Changing a nanobody against AmpD

The target is 1,6-anhydro-N-acetylmuramyl-L-alanine amidase AmpD: MQTAPQFQVVDGQLLGARQVASPNFNQRPENTEIQLIVIHNISLPPSQFGGGYIEQFFQNQLDWSAHPYFKTIEGMQVSTHLLILRTGEVLQFVNFKDRAWHAGRSSYLGKIECNDYSIGIELEGSDDQEFEHVQYNVLAQVVATLQKAYPKTSQHLAGHSDIAPNRKTDPGPHFRWDDFRTQLHKQKQ

The starting nanobody, numbered sequentially rather than by an antibody scheme, is: DVQLVESGGGSVQAGGSLRLSCAASGKISGGYSVGWFRQAPGKEREGVAAGLRPFDLPYYADSVKGRFTVSLDNAENTVYLQMNSLKPEDTALYYCAAVRTNDDTVVEPSEYDYWGQGTQVTVSS

Structure prediction before any mutation:
Amino acid sequence: MQTAPQFQVVDGQLLGARQVASPNFNQRPENTEIQLIVIHNISLPPSQFGGGYIEQFFQNQLDWSAHPYFKTIEGMQVSTHLLILRTGEVLQFVNFKDRAWHAGRSSYLGKIECNDYSIGIELEGSDDQEFEHVQYNVLAQVVATLQKAYPKTSQHLAGHSDIAPNRKTDPGPHFRWDDFRTQLHKQKQ
Amino acid sequence: DVQLVESGGGSVQAGGSLRLSCAASGKISGGYSVGWFRQAPGKEREGVAAGLRPFDLPYYADSVKGRFTVSLDNAENTVYLQMNSLKPEDTALYYCAAVRTNDDTVVEPSEYDYWGQGTQVTVSS
Repeated sequence: MQTAPQFQVVDGQLLGARQVASPNFNQRPENTEIQLIVIHNISLPPSQFGGGYIEQFFQNQLDWSAHPYFKTIEGMQVSTHLLILRTGEVLQFVNFKDRAWHAGRSSYLGKIECNDYSIGIELEGSDDQEFEHVQYNVLAQVVATLQKAYPKTSQHLAGHSDIAPNRKTDPGPHFRWDDFRTQLHKQKQ
Repeated sequence: DVQLVESGGGSVQAGGSLRLSCAASGKISGGYSVGWFRQAPGKEREGVAAGLRPFDLPYYADSVKGRFTVSLDNAENTVYLQMNSLKPEDTALYYCAAVRTNDDTVVEPSEYDYWGQGTQVTVSS
């Protein structure tokens, strides 16, 4: 008797994630294969966690009066495919078959427009704080699942700062890439 | 529906500092890219410190990196340009500009829709 895996990709949805549909997506270009996974961080308000504001933001439902910072992002329409909260809970905003709006002006190995061919994963976090141990464990499980479903991603993991190096800093200096890659390798065995 | 008014220009000796201000009459929050541009006599308008948006680092022209800093005060609806270590080649008419954009950083003058009238900066040797 085998236990079911915690995460599974079915028809572009991650089973094991809470589905929180964002309107901020469009179609990937015709015949485009998913071949890159991009890691980000986000916190709303900056460096604060757990308020539920990130979900509201990606759904264009953020209450701008709830914090002075939120007026600075009023009117932005952005998204990601997945968000991993500090608790390890995973939310999915955009079907993997669709183009989420997470990368902006970007390039990976000479190929522009990373939104066209990537999956975006946000970690609830910031540039100035460590990520939670549970976030690394969950991220490794999720990425292993995605690489199995989309094998062309197996050699292609990047931070937002890698694909937009003069524009973006996330996932930031506190994201421990070596620890993540070690955990990911263990998941694939 | 956005009006921009620059101030803070003037004459200064090389090595000095100036702070330019750009007051906006309409909301220039998260759906806008904002920035500073300049035009020296006989030259084309060029980006100085542009693409200011939430979550993004702004673009700076190579000639001003480390000397100029752009910022936005959302409470005052005002864009600033702090100019340090000024050089004679920084002499120009400086413009504040804005454009409504969703998902991209824009740095070229032709991509901006709203412009101020400009403020003169003159740096003497």

All structures and outcomes here are computed predictions, untested by experiment.

Q: The starting design is our first reference. Its D103, in CDR3, grazes target W101, G104 and N115. True or false: D103S would boost predicted affinity?

A: False; predicted affinity falls sharply, and the mutant cannot be placed reliably on the target. Such light contacts do not explain the loss.

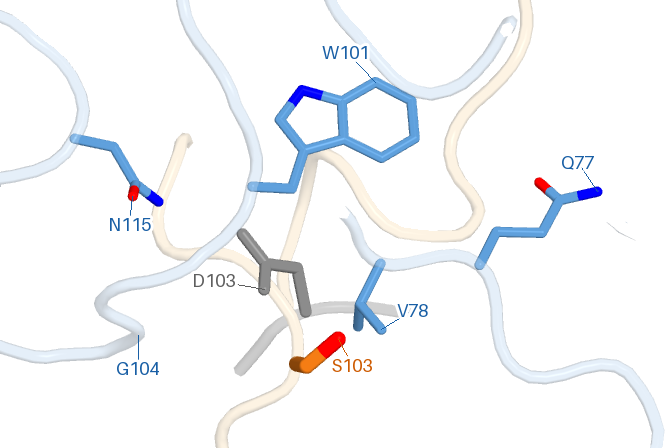
D103S near target W101, G104 and N115, with the old side chain gray, the new one orange and target residues blue. Dashes in these pictures mark polar contacts in a single prediction; only those that persist from model to model count as bonds in the text.

Q: Binder S29, in CDR1, rests against target T72. What does S29N do to the modelled interaction?

A: It tightens it. N29 lies against target E74 and hydrogen-bonds to its backbone, while binder G30 loses a backbone bond to target T72. The longer polar side chain probably reaches E74 more easily. S29N joins the reference.

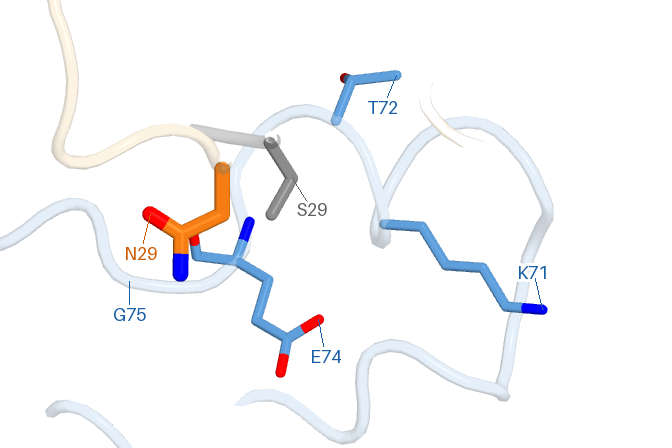
S29N beside target T72 and E74.

Q: Binder P54, in CDR2, sits against target I73 and M76. Should I order P54T: is it expected to bind better or worse than the reference?

A: Much worse, with no dependable complex predicted. Proline likely both stiffens the loop and suits these nonpolar neighbours better than threonine does.

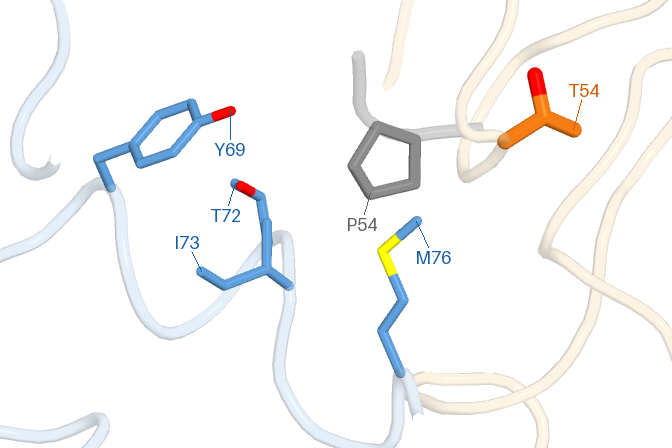
P54T, overlaid on the reference pose, near target I73 and M76.

Q: Binder L57, in CDR2, touches target R167 and T169 and shares a backbone hydrogen bond with R167. True or false: L57N would raise predicted affinity?

A: False; predicted affinity plunges and the docking becomes uncertain. Asparagine could make the same backbone bond, so leucine's greasy side chain is probably what is missed.

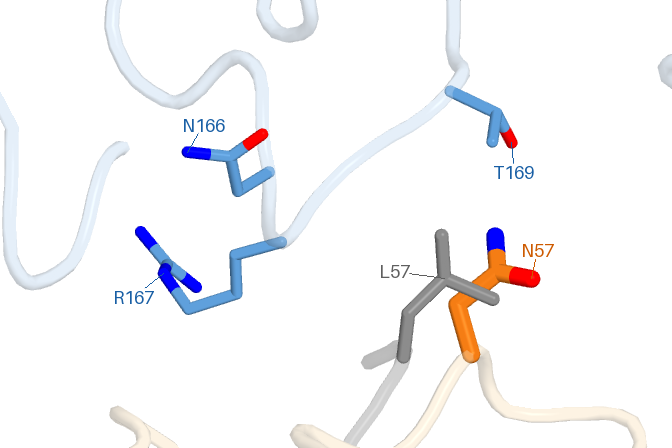
L57N, overlaid on the reference pose, near target R167 and T169.

Q: Binder T105, in CDR3, leans on target R167 and hydrogen-bonds to target R105 through a backbone group. How does T105I affect the computed interaction?

A: It loosens it. I105 touches both arginines, but the hydrogen bond is gone, and extra nonpolar contact seems a poor trade at this charged spot. The reference keeps T105.

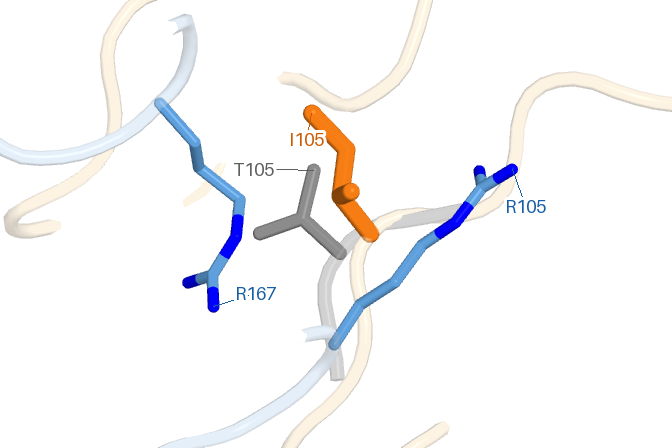
T105I beside target R105 and R167.

Q: Binder R53, in CDR2, only brushes target M76. Would R53W be predicted to bind better or worse than the reference?

A: Far worse; the mutant finds no convincing placement. Arginine's slight contact with the target leaves this unexplained.

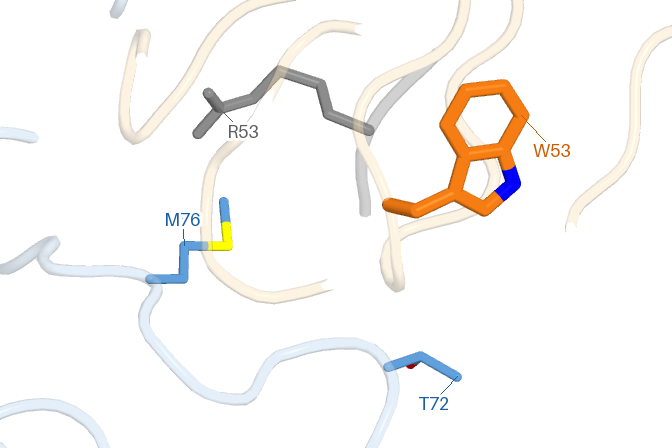
R53W, overlaid on the reference pose, near target T72 and M76.

Q: Binder D104, in CDR3, lies near target E113, which is also negative. True or false: D104G would increase predicted affinity?

A: True, predicted affinity goes up. The new glycine just skims target R167, but other contacts shift. Binder R100 bonds to the backbone of target G75, binder N102 meets target Q77, and binder P54 reaches target T72. Binder N29 loses its bond to target E74, and binder D103 lets go of target W101 and N115. Removing the repulsion, perhaps with added flexibility, likely lets CDR3 settle differently. The reference now carries S29N and D104G.

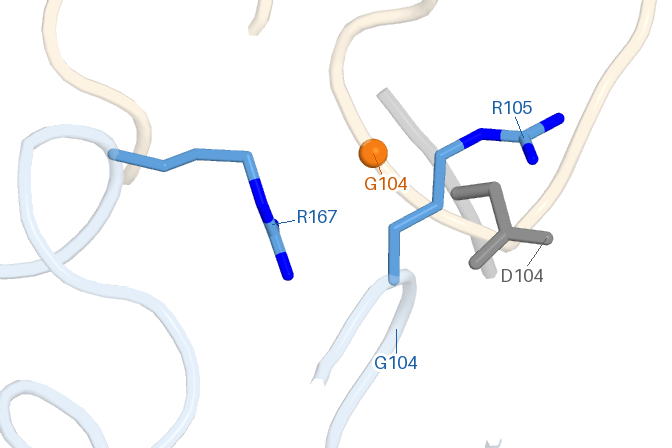
D104G near target G104, R105 and R167.

Q: Binder D56, in CDR2, lies against target R167 and forms salt bridges with it and K168. What does D56Y do to the predicted interaction?

A: It loosens it greatly, leaving no trustworthy arrangement. Neutral tyrosine cannot form those salt bridges, which is the likely cause.

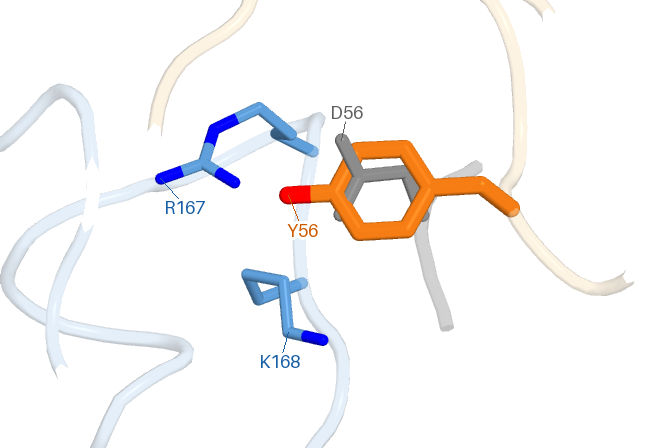
D56Y, overlaid on the reference pose, near target R167 and K168.

Q: Binder G31, in CDR1, lightly touches target E74, G75 and M76. I'm considering G31D: is its expected binding better or worse than the reference's?

A: Much worse. D31 presses on target M76, while binder G30 loses a backbone bond to target E74, and the new links from binder R100 and N102 vanish. A charged side chain probably crowds a place where the chains pass closely.

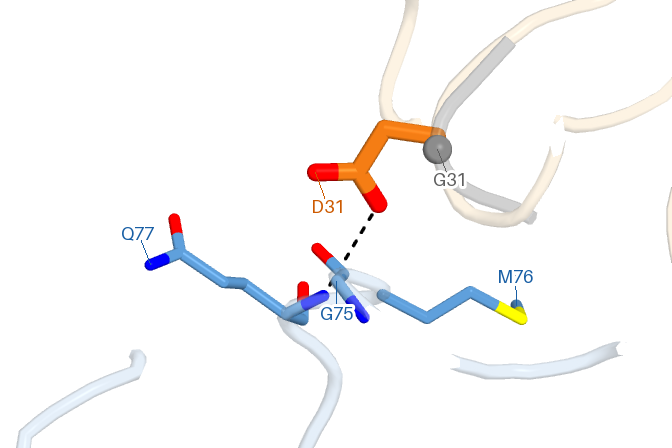
G31D beside target G75, M76 and Q77.

Q: Binder D56 pairs with target R167 and K168. True or false: D56Q would strengthen predicted binding?

A: False; predicted binding drops steeply, and no clear complex emerges. Glutamine can hydrogen-bond, but polarity without charge appears insufficient.

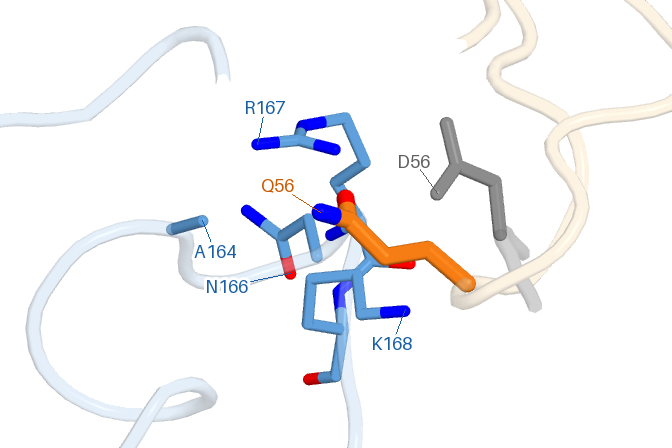
D56Q, overlaid on the reference pose, near target R167 and K168.

Q: Binder R53 makes only glancing contact with target M76. What happens to the modelled interaction with R53G?

A: It weakens greatly. G53 has no lasting contact with the target, though binder P54 now touches target Y69. Since both a bulky ring and no side chain fare badly, arginine may support the nanobody's own loop shape, but the contacts cannot confirm that.

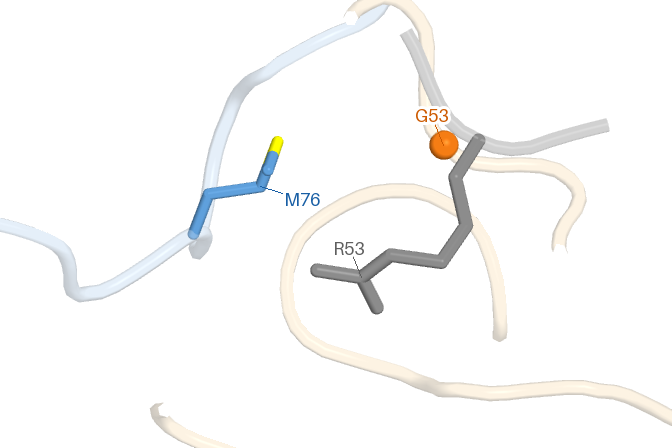
R53G near target M76.

Q: Binder P58, in CDR2, has no consistent contact with the target. Is P58K predicted to bind better or worse than the reference?

A: Far worse, and its position on the target is unresolved. No lost contact accounts for this; proline may brace the preceding stretch of loop.

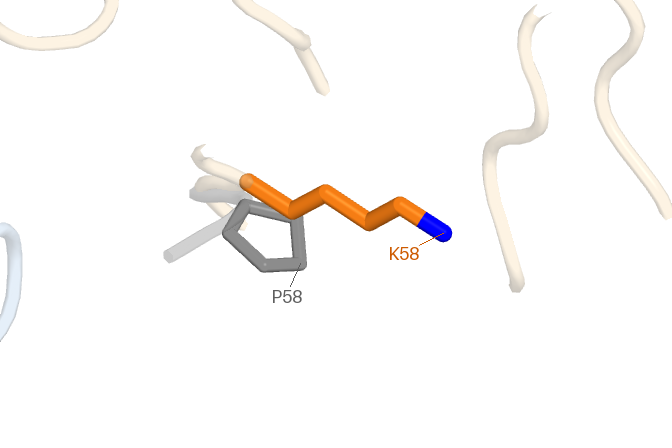
P58K, overlaid on the reference pose, with no target residue near enough to draw.

Q: Binder F55, in CDR2, nestles against target F57, I73 and M76, with a backbone hydrogen bond to target K168. True or false: F55I would lift predicted affinity?

A: False; predicted affinity falls a long way. I55 keeps the hydrogen bond and target M76 but loses target F57 and I73. Binder P54 trades target M76 for Y69, and binder R53 settles on M76. Isoleucine seems too short to fill this hydrophobic site.

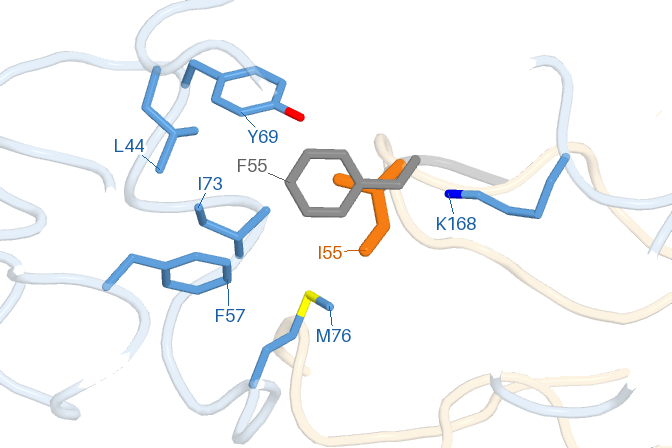
F55I among target F57, I73, M76 and K168.

Q: With binder F55 seated against target F57, I73 and M76, what does F55W do to the computed interaction?

A: It loosens it severely, and no reliable fit appears. Tryptophan is aromatic too, but probably too large, suggesting that the site selects for shape.

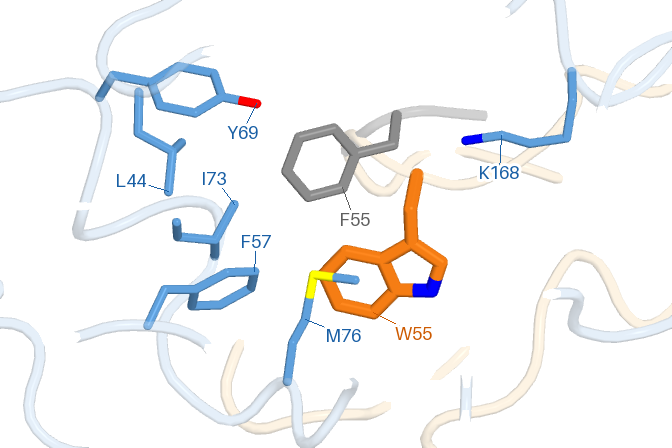
F55W, overlaid on the reference pose, among target F57, I73 and M76.

Q: Binder D56 bridges target R167 and K168. If I order D56T, should I expect better or worse binding than the reference?

A: Predicted binding is much worse, without a credible docking. Threonine is close to aspartate in size, so the missing negative charge is the simplest explanation for all three replacements.

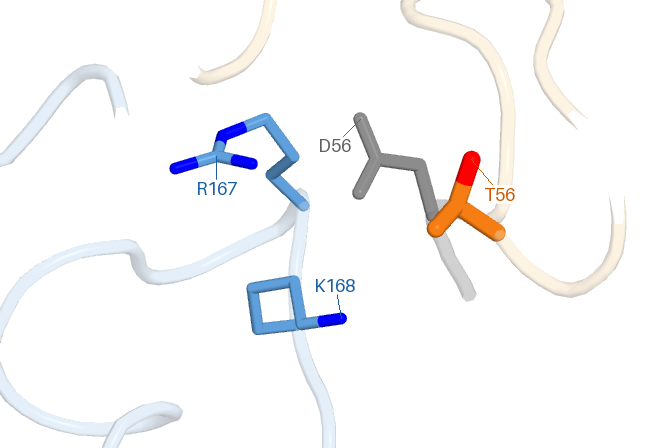
D56T, overlaid on the reference pose, near target R167 and K168.

Q: Binder F55 contacts target F57, I73, M76 and K168. True or false: F55Q would improve predicted affinity?

A: False; predicted affinity drops heavily and the complex is poorly defined. A flexible polar amide likely offers these nonpolar residues little of what the phenyl ring does.

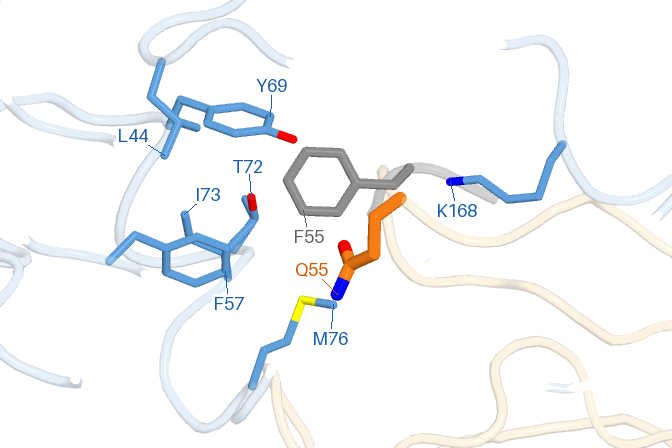
F55Q, overlaid on the reference pose, among target F57, I73 and M76.

Q: Binder G30, in CDR1, shares a backbone hydrogen bond with target E74. What does G30A do to the predicted interaction?

A: Nothing notable; it holds. A30 keeps the bond and adds contact with target I73 and M76. A methyl group apparently fits without paying off, so the reference keeps glycine.

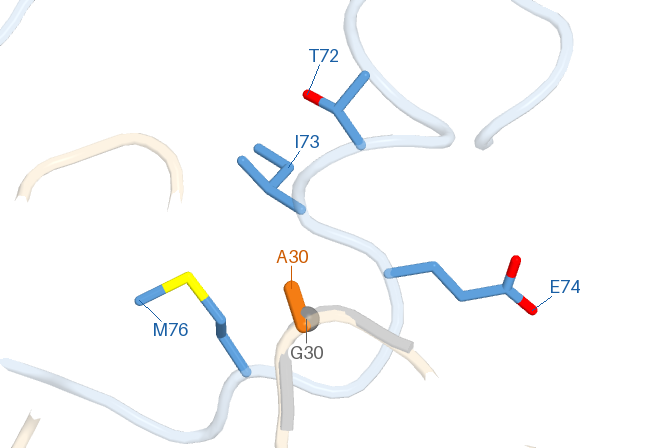
G30A beside target I73, E74 and M76.

The best design carries S29N and D104G. It is predicted to bind far better than the start, with moderate confidence in its interface: DVQLVESGGGSVQAGGSLRLSCAASGKINGGYSVGWFRQAPGKEREGVAAGLRPFDLPYYADSVKGRFTVSLDNAENTVYLQMNSLKPEDTALYYCAAVRTNDGTVVEPSEYDYWGQGTQVTVSS

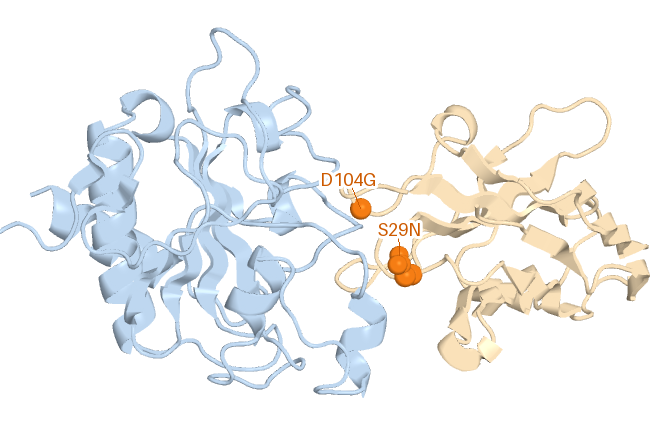
The final complex, with the target pale blue, the binder pale orange and the changed side chains as orange spheres.

The predictions favor a CDR2 that matches two neighbouring kinds of surface. The hydrophobic site of target F57, I73 and M76 prefers phenylalanine at binder position 55, with proline beside it at 54. Target R167 and K168 call for a negative charge at binder 56, and leucine at binder 57 lies along target N166, R167 and T169. Binder R53, P58 and D103 are best retained, however modest their side-chain contacts look.

Around this core, the predictions favor asparagine at binder 29 against target E74, glycine or alanine at 30, and glycine at 31 and 104. In the final model, binder R100 and N102 bond to the backbone of target G75 and Q77, and binder E111 pairs with target R105, though no mutant tests these positions. They argue against an acid near target E113, aspartate at binder 31, isoleucine at 105, a neutral residue at 56, and a smaller, larger or polar replacement for F55.